The target was a NUDIX domain-containing protein from Alphaproteobacteria.

Target sequence: MANLLSKTLFSLSFMVRAALSPVSFGVLAVVEQDGKVVLVRHSYTSGWKFPGGGVKRGEPPAEALLRELREEIGLTRSAAPELSGIYSRRIFPVTNIIALYRVRDAAFAFTPNLEIRAVMLADPAAPPPGASPAVCRRLAELTGQTPPVSYW

Starting binder sequence: DDDDDDDDDEELKVYLELAAKAGVLYFAFMVYLKLNEDKYSKAEELRKMEKFKEKVEKKYSNTPDLEIVKEIIKGFAQAFYDEMALFSY

This is the structural model for those sequences.
Amino acid sequence: MANLLSKTLFSLSFMVRAALSPVSFGVLAVVEQDGKVVLVRHSYTSGWKFPGGGVKRGEPPAEALLRELREEIGLTRSAAPELSGIYSRRIFPVTNIIALYRVRDAAFAFTPNLEIRAVMLADPAAPPPGASPAVCRRLAELTGQTPPVSYW
Amino acid sequence: DDDDDDDDDEELKVYLELAAKAGVLYFAFMVYLKLNEDKYSKAEELRKMEKFKEKVEKKYSNTPDLEIVKEIIKGFAQAFYDEMALFSY
Repeated sequence: MANLLSKTLFSLSFMVRAALSPVSFGVLAVVEQDGKVVLVRHSYTSGWKFPGGGVKRGEPPAEALLRELREEIGLTRSAAPELSGIYSRRIFPVTNIIALYRVRDAAFAFTPNLEIRAVMLADPAAPPPGASPAVCRRLAELTGQTPPVSYW
Repeated sequence: DDDDDDDDDEELKVYLELAAKAGVLYFAFMVYLKLNEDKYSKAEELRKMEKFKEKVEKKYSNTPDLEIVKEIIKGFAQAFYDEMALFSY
């Protein structure tokens, strides 16, 4: 009963979202500290992923990214975000556009919160077990192991 | 009476009736979050989902329907989390 209900509600909710917002936009960061990159685990899903989030109405993407980093990992200082790439992720019928930034010279003070369960510093040349496939692909691009692509 | 051997059908009818009532509340909750998406962080939305669960369960806390309502709310919560996870990268 609960599984059927959740799948039905998810489908209905997604159809409403698709009708209202057929294209969505998110910002993510490769946050760099001392040759390592910051990965996070969310409370509502599994795997190590890049920190980031959505963009508010009228909000510049780089400002949205810094706001999300302060909220999620407690970012205290960094160099200005530099756009690394723009990617398409298809969640039919929605197209999700992702802007990935590099955030160098970062300092942060992580405090556990309702959204982020854990934070780690990872070697970009050797992603940890449980890193999402997308994280592995982006880090392979960043370290020159693979050429850049357009899909997340 | 005539449908006594259809106890599963009657249980399903009660489940669907409660799911419909709670579904109206869930839809209103989702519209509220959408209209206020610039106000709330993901962490705040998660907190509001927990408050929504608590409010609905409290409404039925002194009724025989509580356990069915808890199952329904588990379904709503899972749908909510699956949507958040869908846009997690």

All structures and outcomes described here were predicted by a structural model, and none was verified by measurement.

In round 1, E71→H in the binder produced predicted binding about equivalent to that of the starting design. E71, in helix 3, had rested against the target's A2, whereas the histidine only grazed target A2 and S6. Elsewhere, binder D38 lost its packing and a hydrogen bond with target R57. The negative charge at position 71 seemed dispensable, but histidine offered no advantage, and the starting design remained the running best.

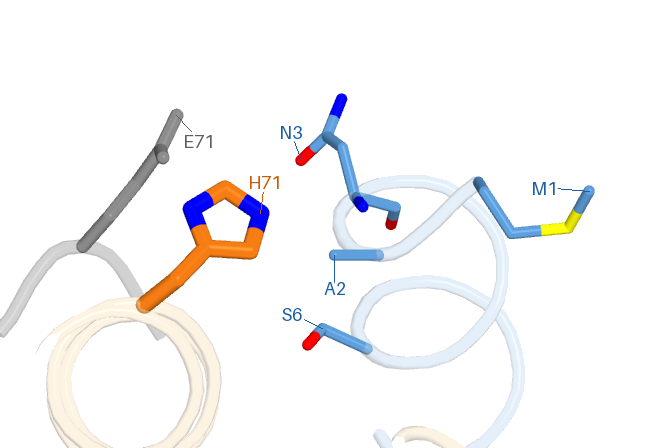
Binder E71→H beside target M1, A2 and S6, with the old side chain in gray, the new one in orange and target residues in blue. Each close-up shows one of several predicted models, with close polar atoms joined by dashes; a bond that most other predictions lack is treated as absent in the text.

In round 2, the modelled interaction of the I72→Y, G75→L and M84→F variant lost strength against the running best. All three positions lay in helix 3, where I72 had leaned on target L5, M84 had met target Y44, and G75 had skimmed target A2, L5, S6 and L9. The variant could not be placed reliably on the target and was dropped. Every substitution added bulk, so crowding was a plausible cause, though no single one could be blamed.

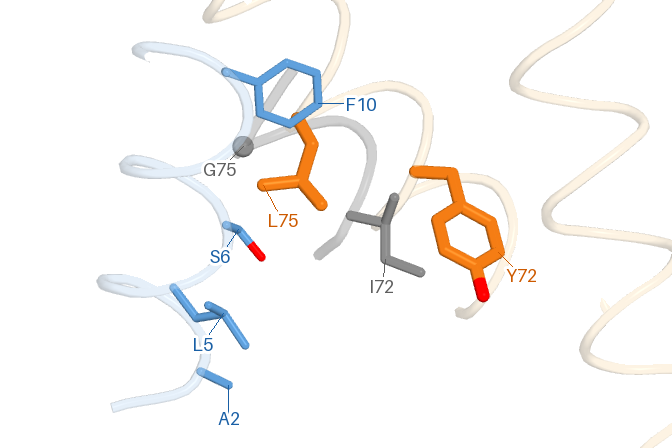
Binder G75→L and I72→Y with target A2, L5, S6 and F10.

Round 3 predicted that, were the binder to take on A43→K, F76→I and E83→L, the result would be a loss of binding. A43 in helix 2 had lightly touched target L114 and E115, and F76 in helix 3 had covered target L5 and L9. Binder E83 had lain against target F10 and R17, with a hydrogen bond to S13 and a salt bridge to R17. A leucine side chain could make neither polar link, but without a dependable structure its share of the loss was unknown. The substitutions were discarded.

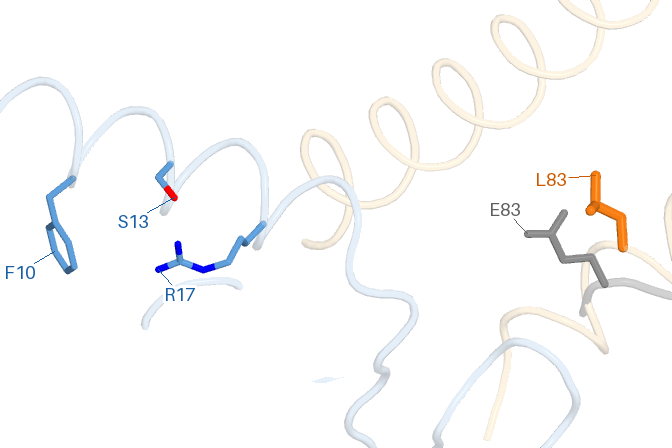
Binder E83→L with target F10, S13 and R17.

In round 4, L12→I, K34→N and L46→Y produced looser predicted binding than the running best and were not kept. In helix 1, binder L12 had brushed target M1, and K34 had brushed target S21 and R57. L46 in helix 2 had made fuller contact, against target Y44 and E115. Tyrosine may have been too large for that space, but the modelled complex was too uncertain to show it.

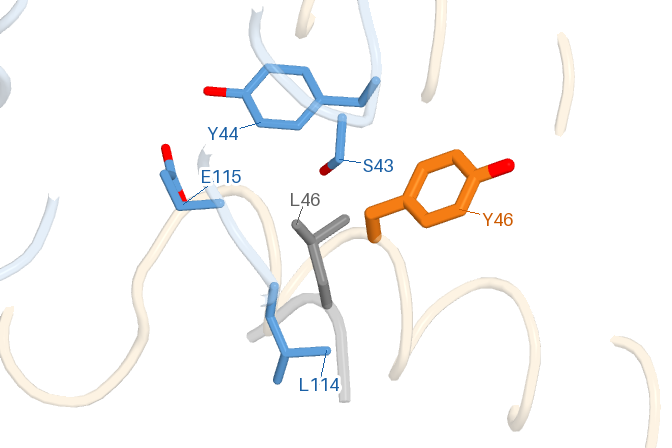
Binder L46→Y with target S43, Y44, L114 and E115.

In round 5, the computed interaction of the Y15→F variant roughly kept the strength of the running best. Both rings at this helix 1 position sat against the target's M1. That suggested the contact depended on the aromatic ring, a good partner for methionine, and had little use for the hydroxyl. The running best stayed as it was.

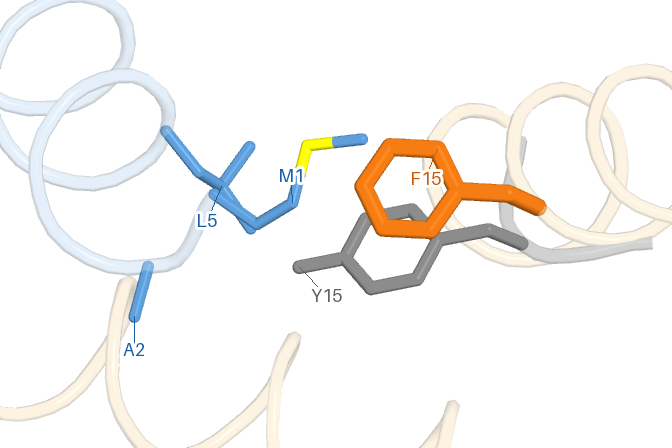
Binder Y15→F with target M1, A2 and L5.

Had the binder adopted round 6's A43→S, L46→R and F87→L, the expected result would have been a loss of binding. F87 in helix 3 had nestled among target F14, R17 and I91, while binder A43 and L46 had faced the area around target E115. No trustworthy arrangement emerged for the variant. Leucine may have filled the phenylalanine's site less well, or the more polar helix 2 residues may have fitted poorly; the round could not separate these possibilities.

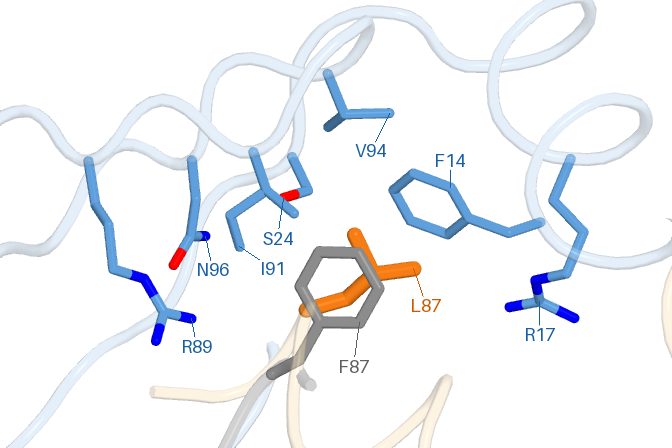
Binder F87→L with target residues including F14, R17, R89 and I91.

In round 7, K42→R, A43→K and Y89→F gave looser modelled binding than the running best and were set aside. K42 in helix 2 had contacted target E115. Y89, at the binder's C-terminus, had sat among target L28, R89, N96, I98 and W152 and hydrogen-bonded to N96. Phenylalanine lacked the hydroxyl for such a bond, and lysine at 43 demanded more room than alanine. Either could have mattered, but the variant's contacts could not be determined.

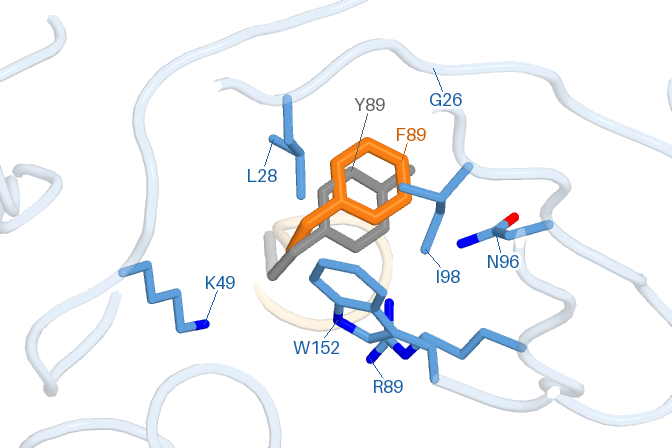
Binder Y89→F with target residues including L28, R89, N96, I98 and W152.

In round 8, the predicted interaction of the D38→W, A85→F and S88→G variant lost strength against the running best. D38 in helix 1 had held target K56 and R57 through packing, hydrogen bonds and a salt bridge to R57. Binder S88, in the tail, had hydrogen-bonded to target K49, and A85 in helix 3 had just reached target Y44 and T45. Removing two polar anchors while adding two large rings offered several possible causes, and there was no reliable structure to decide among them. The variant was dropped.

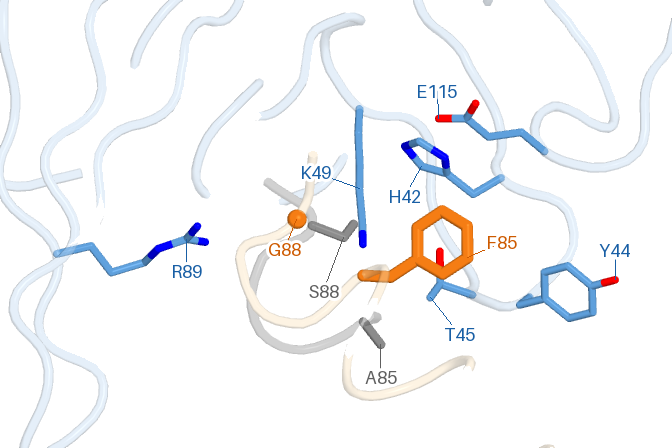
Binder A85→F and S88→G with target residues including Y44, T45 and K49.

Round 9 indicated that, were the binder to take on E37→D, K42→F and I72→Y, predicted binding would fall. E37 in helix 1 had formed a salt bridge with target R57, which the shorter aspartate might not have reached. K42→F removed a positive charge beside target E115, and I72→Y put a larger group next to target L5. The binder's placement was again uncertain, leaving these explanations as conjecture, and nothing was carried forward.

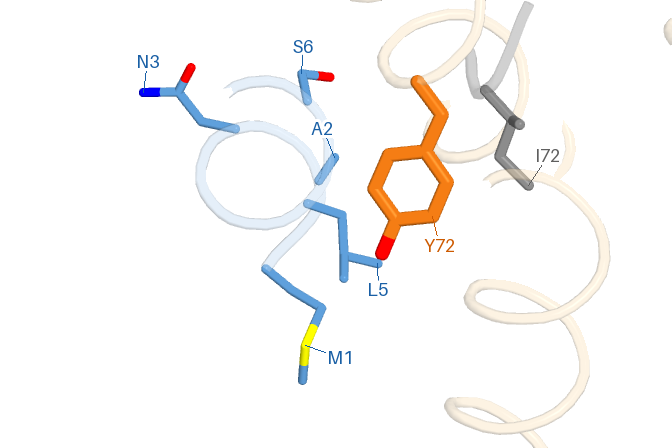
Binder I72→Y with target M1, A2, N3, L5 and S6.

In round 10, Y15→F, F27→L and V31→T, all in helix 1, produced tighter predicted binding than the running best. Binder F27 had made no consistent contact, but L27 settled against target L9, L12 and S13. Binder F15 reached target L5 as well as M1, and T31 grazed target V16 where valine had found no lasting partner. Binder Y26 and K34 also gained contacts with target L9 and R17 respectively, and the backbone of A79 hydrogen-bonded to target S6, although D38 lost a hydrogen bond to target R57.

Helix 1 appeared to have seated more fully along the target's hydrophobic N-terminal helix. Since Y15→F alone had been neutral, the gain probably involved position 27, position 31 or the combination. The variant became the running best, with all three substitutions.

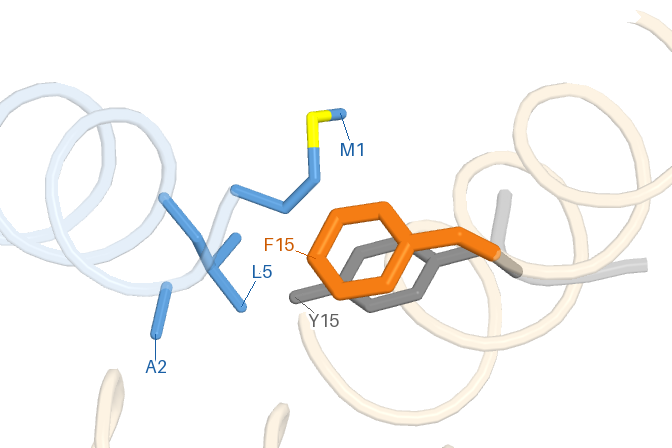
Binder Y15→F alongside target M1, A2 and L5.

In round 11, the modelled interaction of the G75→A variant gained a great deal of strength over the running best. The glycine in helix 3 had only skimmed target A2 and S6. Alanine fitted snugly against target A2, L5 and S6 and made a backbone hydrogen bond to S6, while binder F76 lost contact with target L5. The methyl group probably filled a small gap, and alanine's preference for helices may also have helped. Round 2 hinted that leucine was too much here, though it had not been tried alone. G75→A was carried forward.

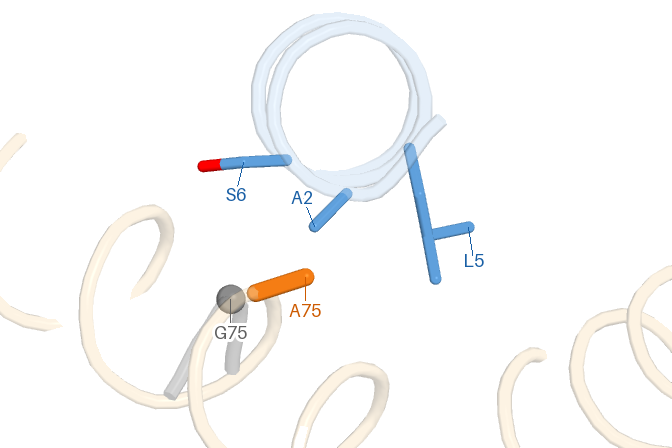
Binder G75→A with target A2, L5 and S6.

Had the binder taken on E37→P in round 12, the computed result would have been a loss of binding. By this stage E37 only brushed target R17, and proline similarly brushed target S21. Binder K34 traded target L20 for V16, and A43 left target L114, while L46 and E83 gained packing on target Y44 and S13. These mixed changes did not clearly explain the loss. Proline, which lacks a backbone amide hydrogen, may have distorted helix 1. E37 was retained.

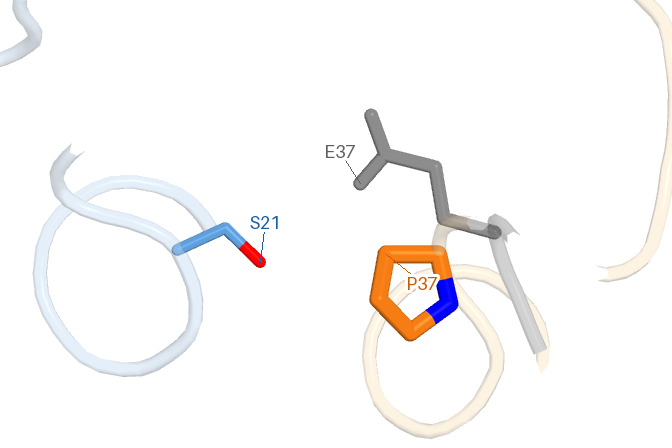
Binder E37→P near target S21, with the old binder laid onto the new pose.

In round 13, E71→W produced looser predicted binding than the running best. The glutamate had scarcely met target A2, whereas tryptophan lay against target M1. Binder A19, L27 and K34 lost their respective contacts with target L5, L9 and R17, although Y26 and M30 gained target S13 and L46 gained target Y44. The large ring may have won its own contact by nudging helix 1 into a poorer fit, at a position that had earlier tolerated the smaller histidine. It was not kept.

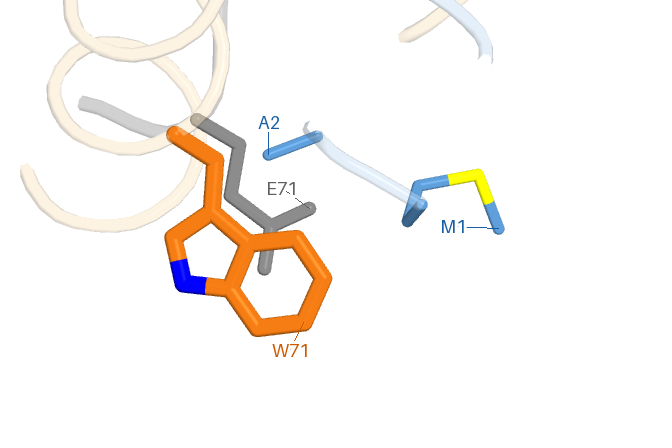
Binder E71→W with target M1 and A2.

In round 14, the computed interaction of the L27→A variant lost a great deal of strength against the running best. Leucine had spanned target L9, L12 and S13, and alanine kept no stable contact at all. Further along helix 1, K34 came away from target R17 and L20, and L35 from target L20; a new contact between binder L46 and target Y44 did not compensate. This single substitution showed the importance of L27, which stayed. Alanine was apparently too short, while the original phenylalanine may have had an unsuitable shape.

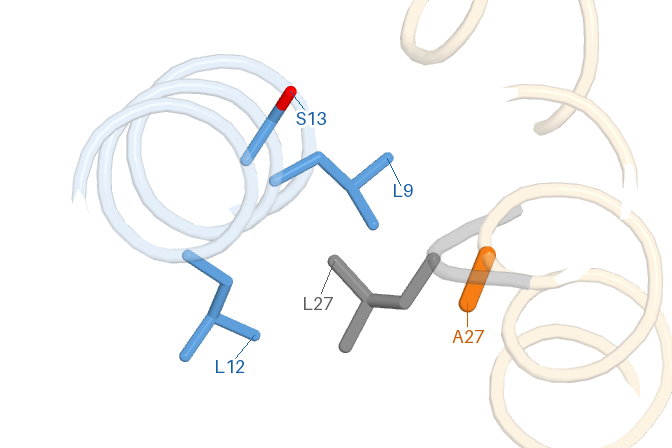
Binder L27→A with target L9, L12 and S13.

Round 15 predicted that, were the binder to take on E83→Q, the result would be an improvement in binding. Glutamine preserved the contact with target F10 and the hydrogen bond to target S13, but gave up the packing and salt bridge with target R17. Binder M30 gained target S13, while L27 lost target L9 and A43 lost target L114. The contacts alone did not account for the gain. Possibly a neutral amide cost less to bury than a carboxylate, outweighing the salt bridge. E83→Q joined the running best.

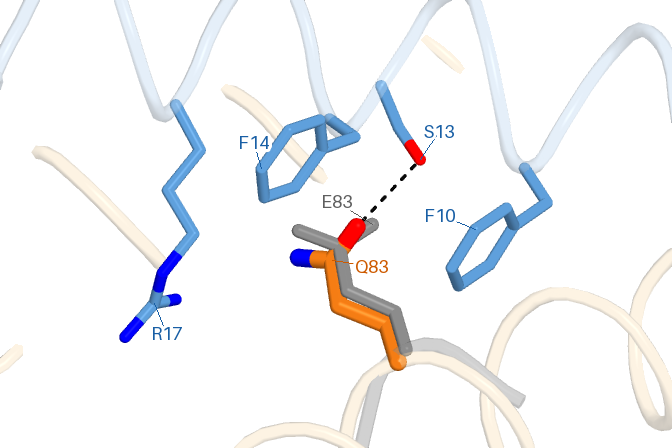
Binder E83→Q with target F10, S13, F14 and R17.

In round 16, K42→R, Q83→F and Y89→P produced far looser modelled binding than the running best. Binder R42 kept the salt bridges that lysine had made with target E72 and E115, but exchanged a hydrogen bond to the backbone of target G52 for one to Y44. Binder F83 had no steady partner, abandoning target F10 and S13. P89 retained most of tyrosine's neighbours and made a backbone hydrogen bond to target W152, but lost target N96.

The whole binder shifted, picking up contacts with target V23, Y44 and K49 while its L12 and F15 lost their hold on the target's N-terminus. The changes at 83 and 89 were plausible causes, but neither was isolated. The variant was discarded.

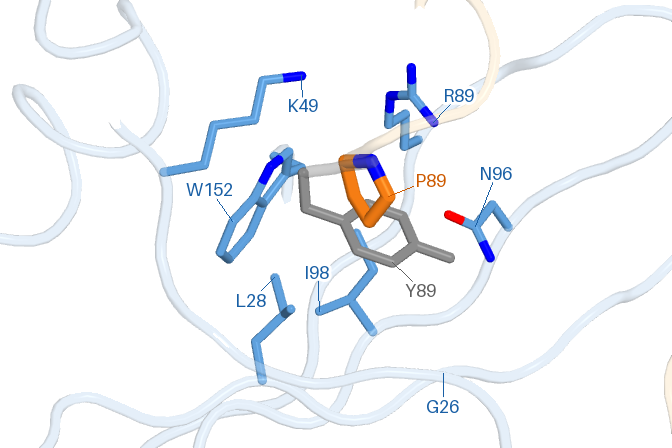
Binder Y89→P with target residues including L28, R89, N96, I98 and W152.

The best design overall came from round 15. It carried Y15→F, F27→L, V31→T, G75→A and E83→Q, and was predicted to bind far better than the start, with a confidently modelled interface.

Final binder sequence: DDDDDDDDDEELKVFLELAAKAGVLYLAFMTYLKLNEDKYSKAEELRKMEKFKEKVEKKYSNTPDLEIVKEIIKAFAQAFYDQMALFSY

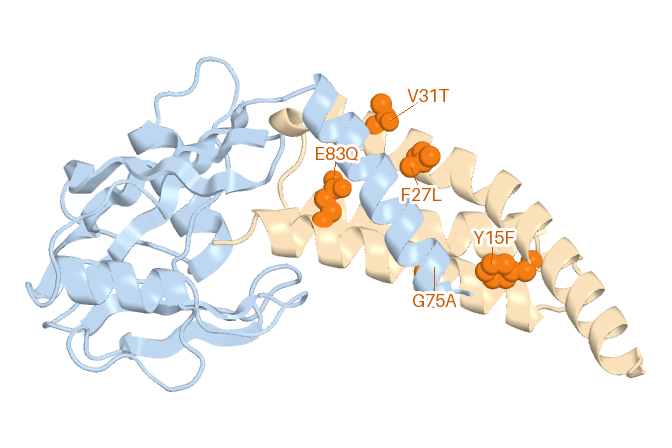
The whole final complex, with the target in pale blue, the binder in pale orange and side chains that differ from the start as orange spheres.

The predictions favored a binder that gripped the target's N-terminal helix with closely fitting side chains from helices 1 and 3. The clearest preferences were leucine at binder position 27 against target L12 and S13, alanine at 75 against target A2, L5 and S6, and a neutral hydrogen-bonding glutamine at 83 beside target F10 and S13. Either tyrosine or phenylalanine served at 15.

The best model also included contacts never tested singly. Binder D38 paired with target R57, K42 with target E72 and E115, and S88 with target K49. Hydrophobic binder residues covered further patches, with L46 on target L114, M84 on target Y44, and L86 and F87 on target F14 and I91. Binder Y89 lay against the target's strands and hydrogen-bonded to its N96.

The predictions disfavored trimming position 27 to alanine, proline at 37 and tryptophan at 71. Less specifically, they disfavored combinations that added bulk at close contacts or stripped away polar anchors. Modest changes in shape and charge fared better on this target than large new rings.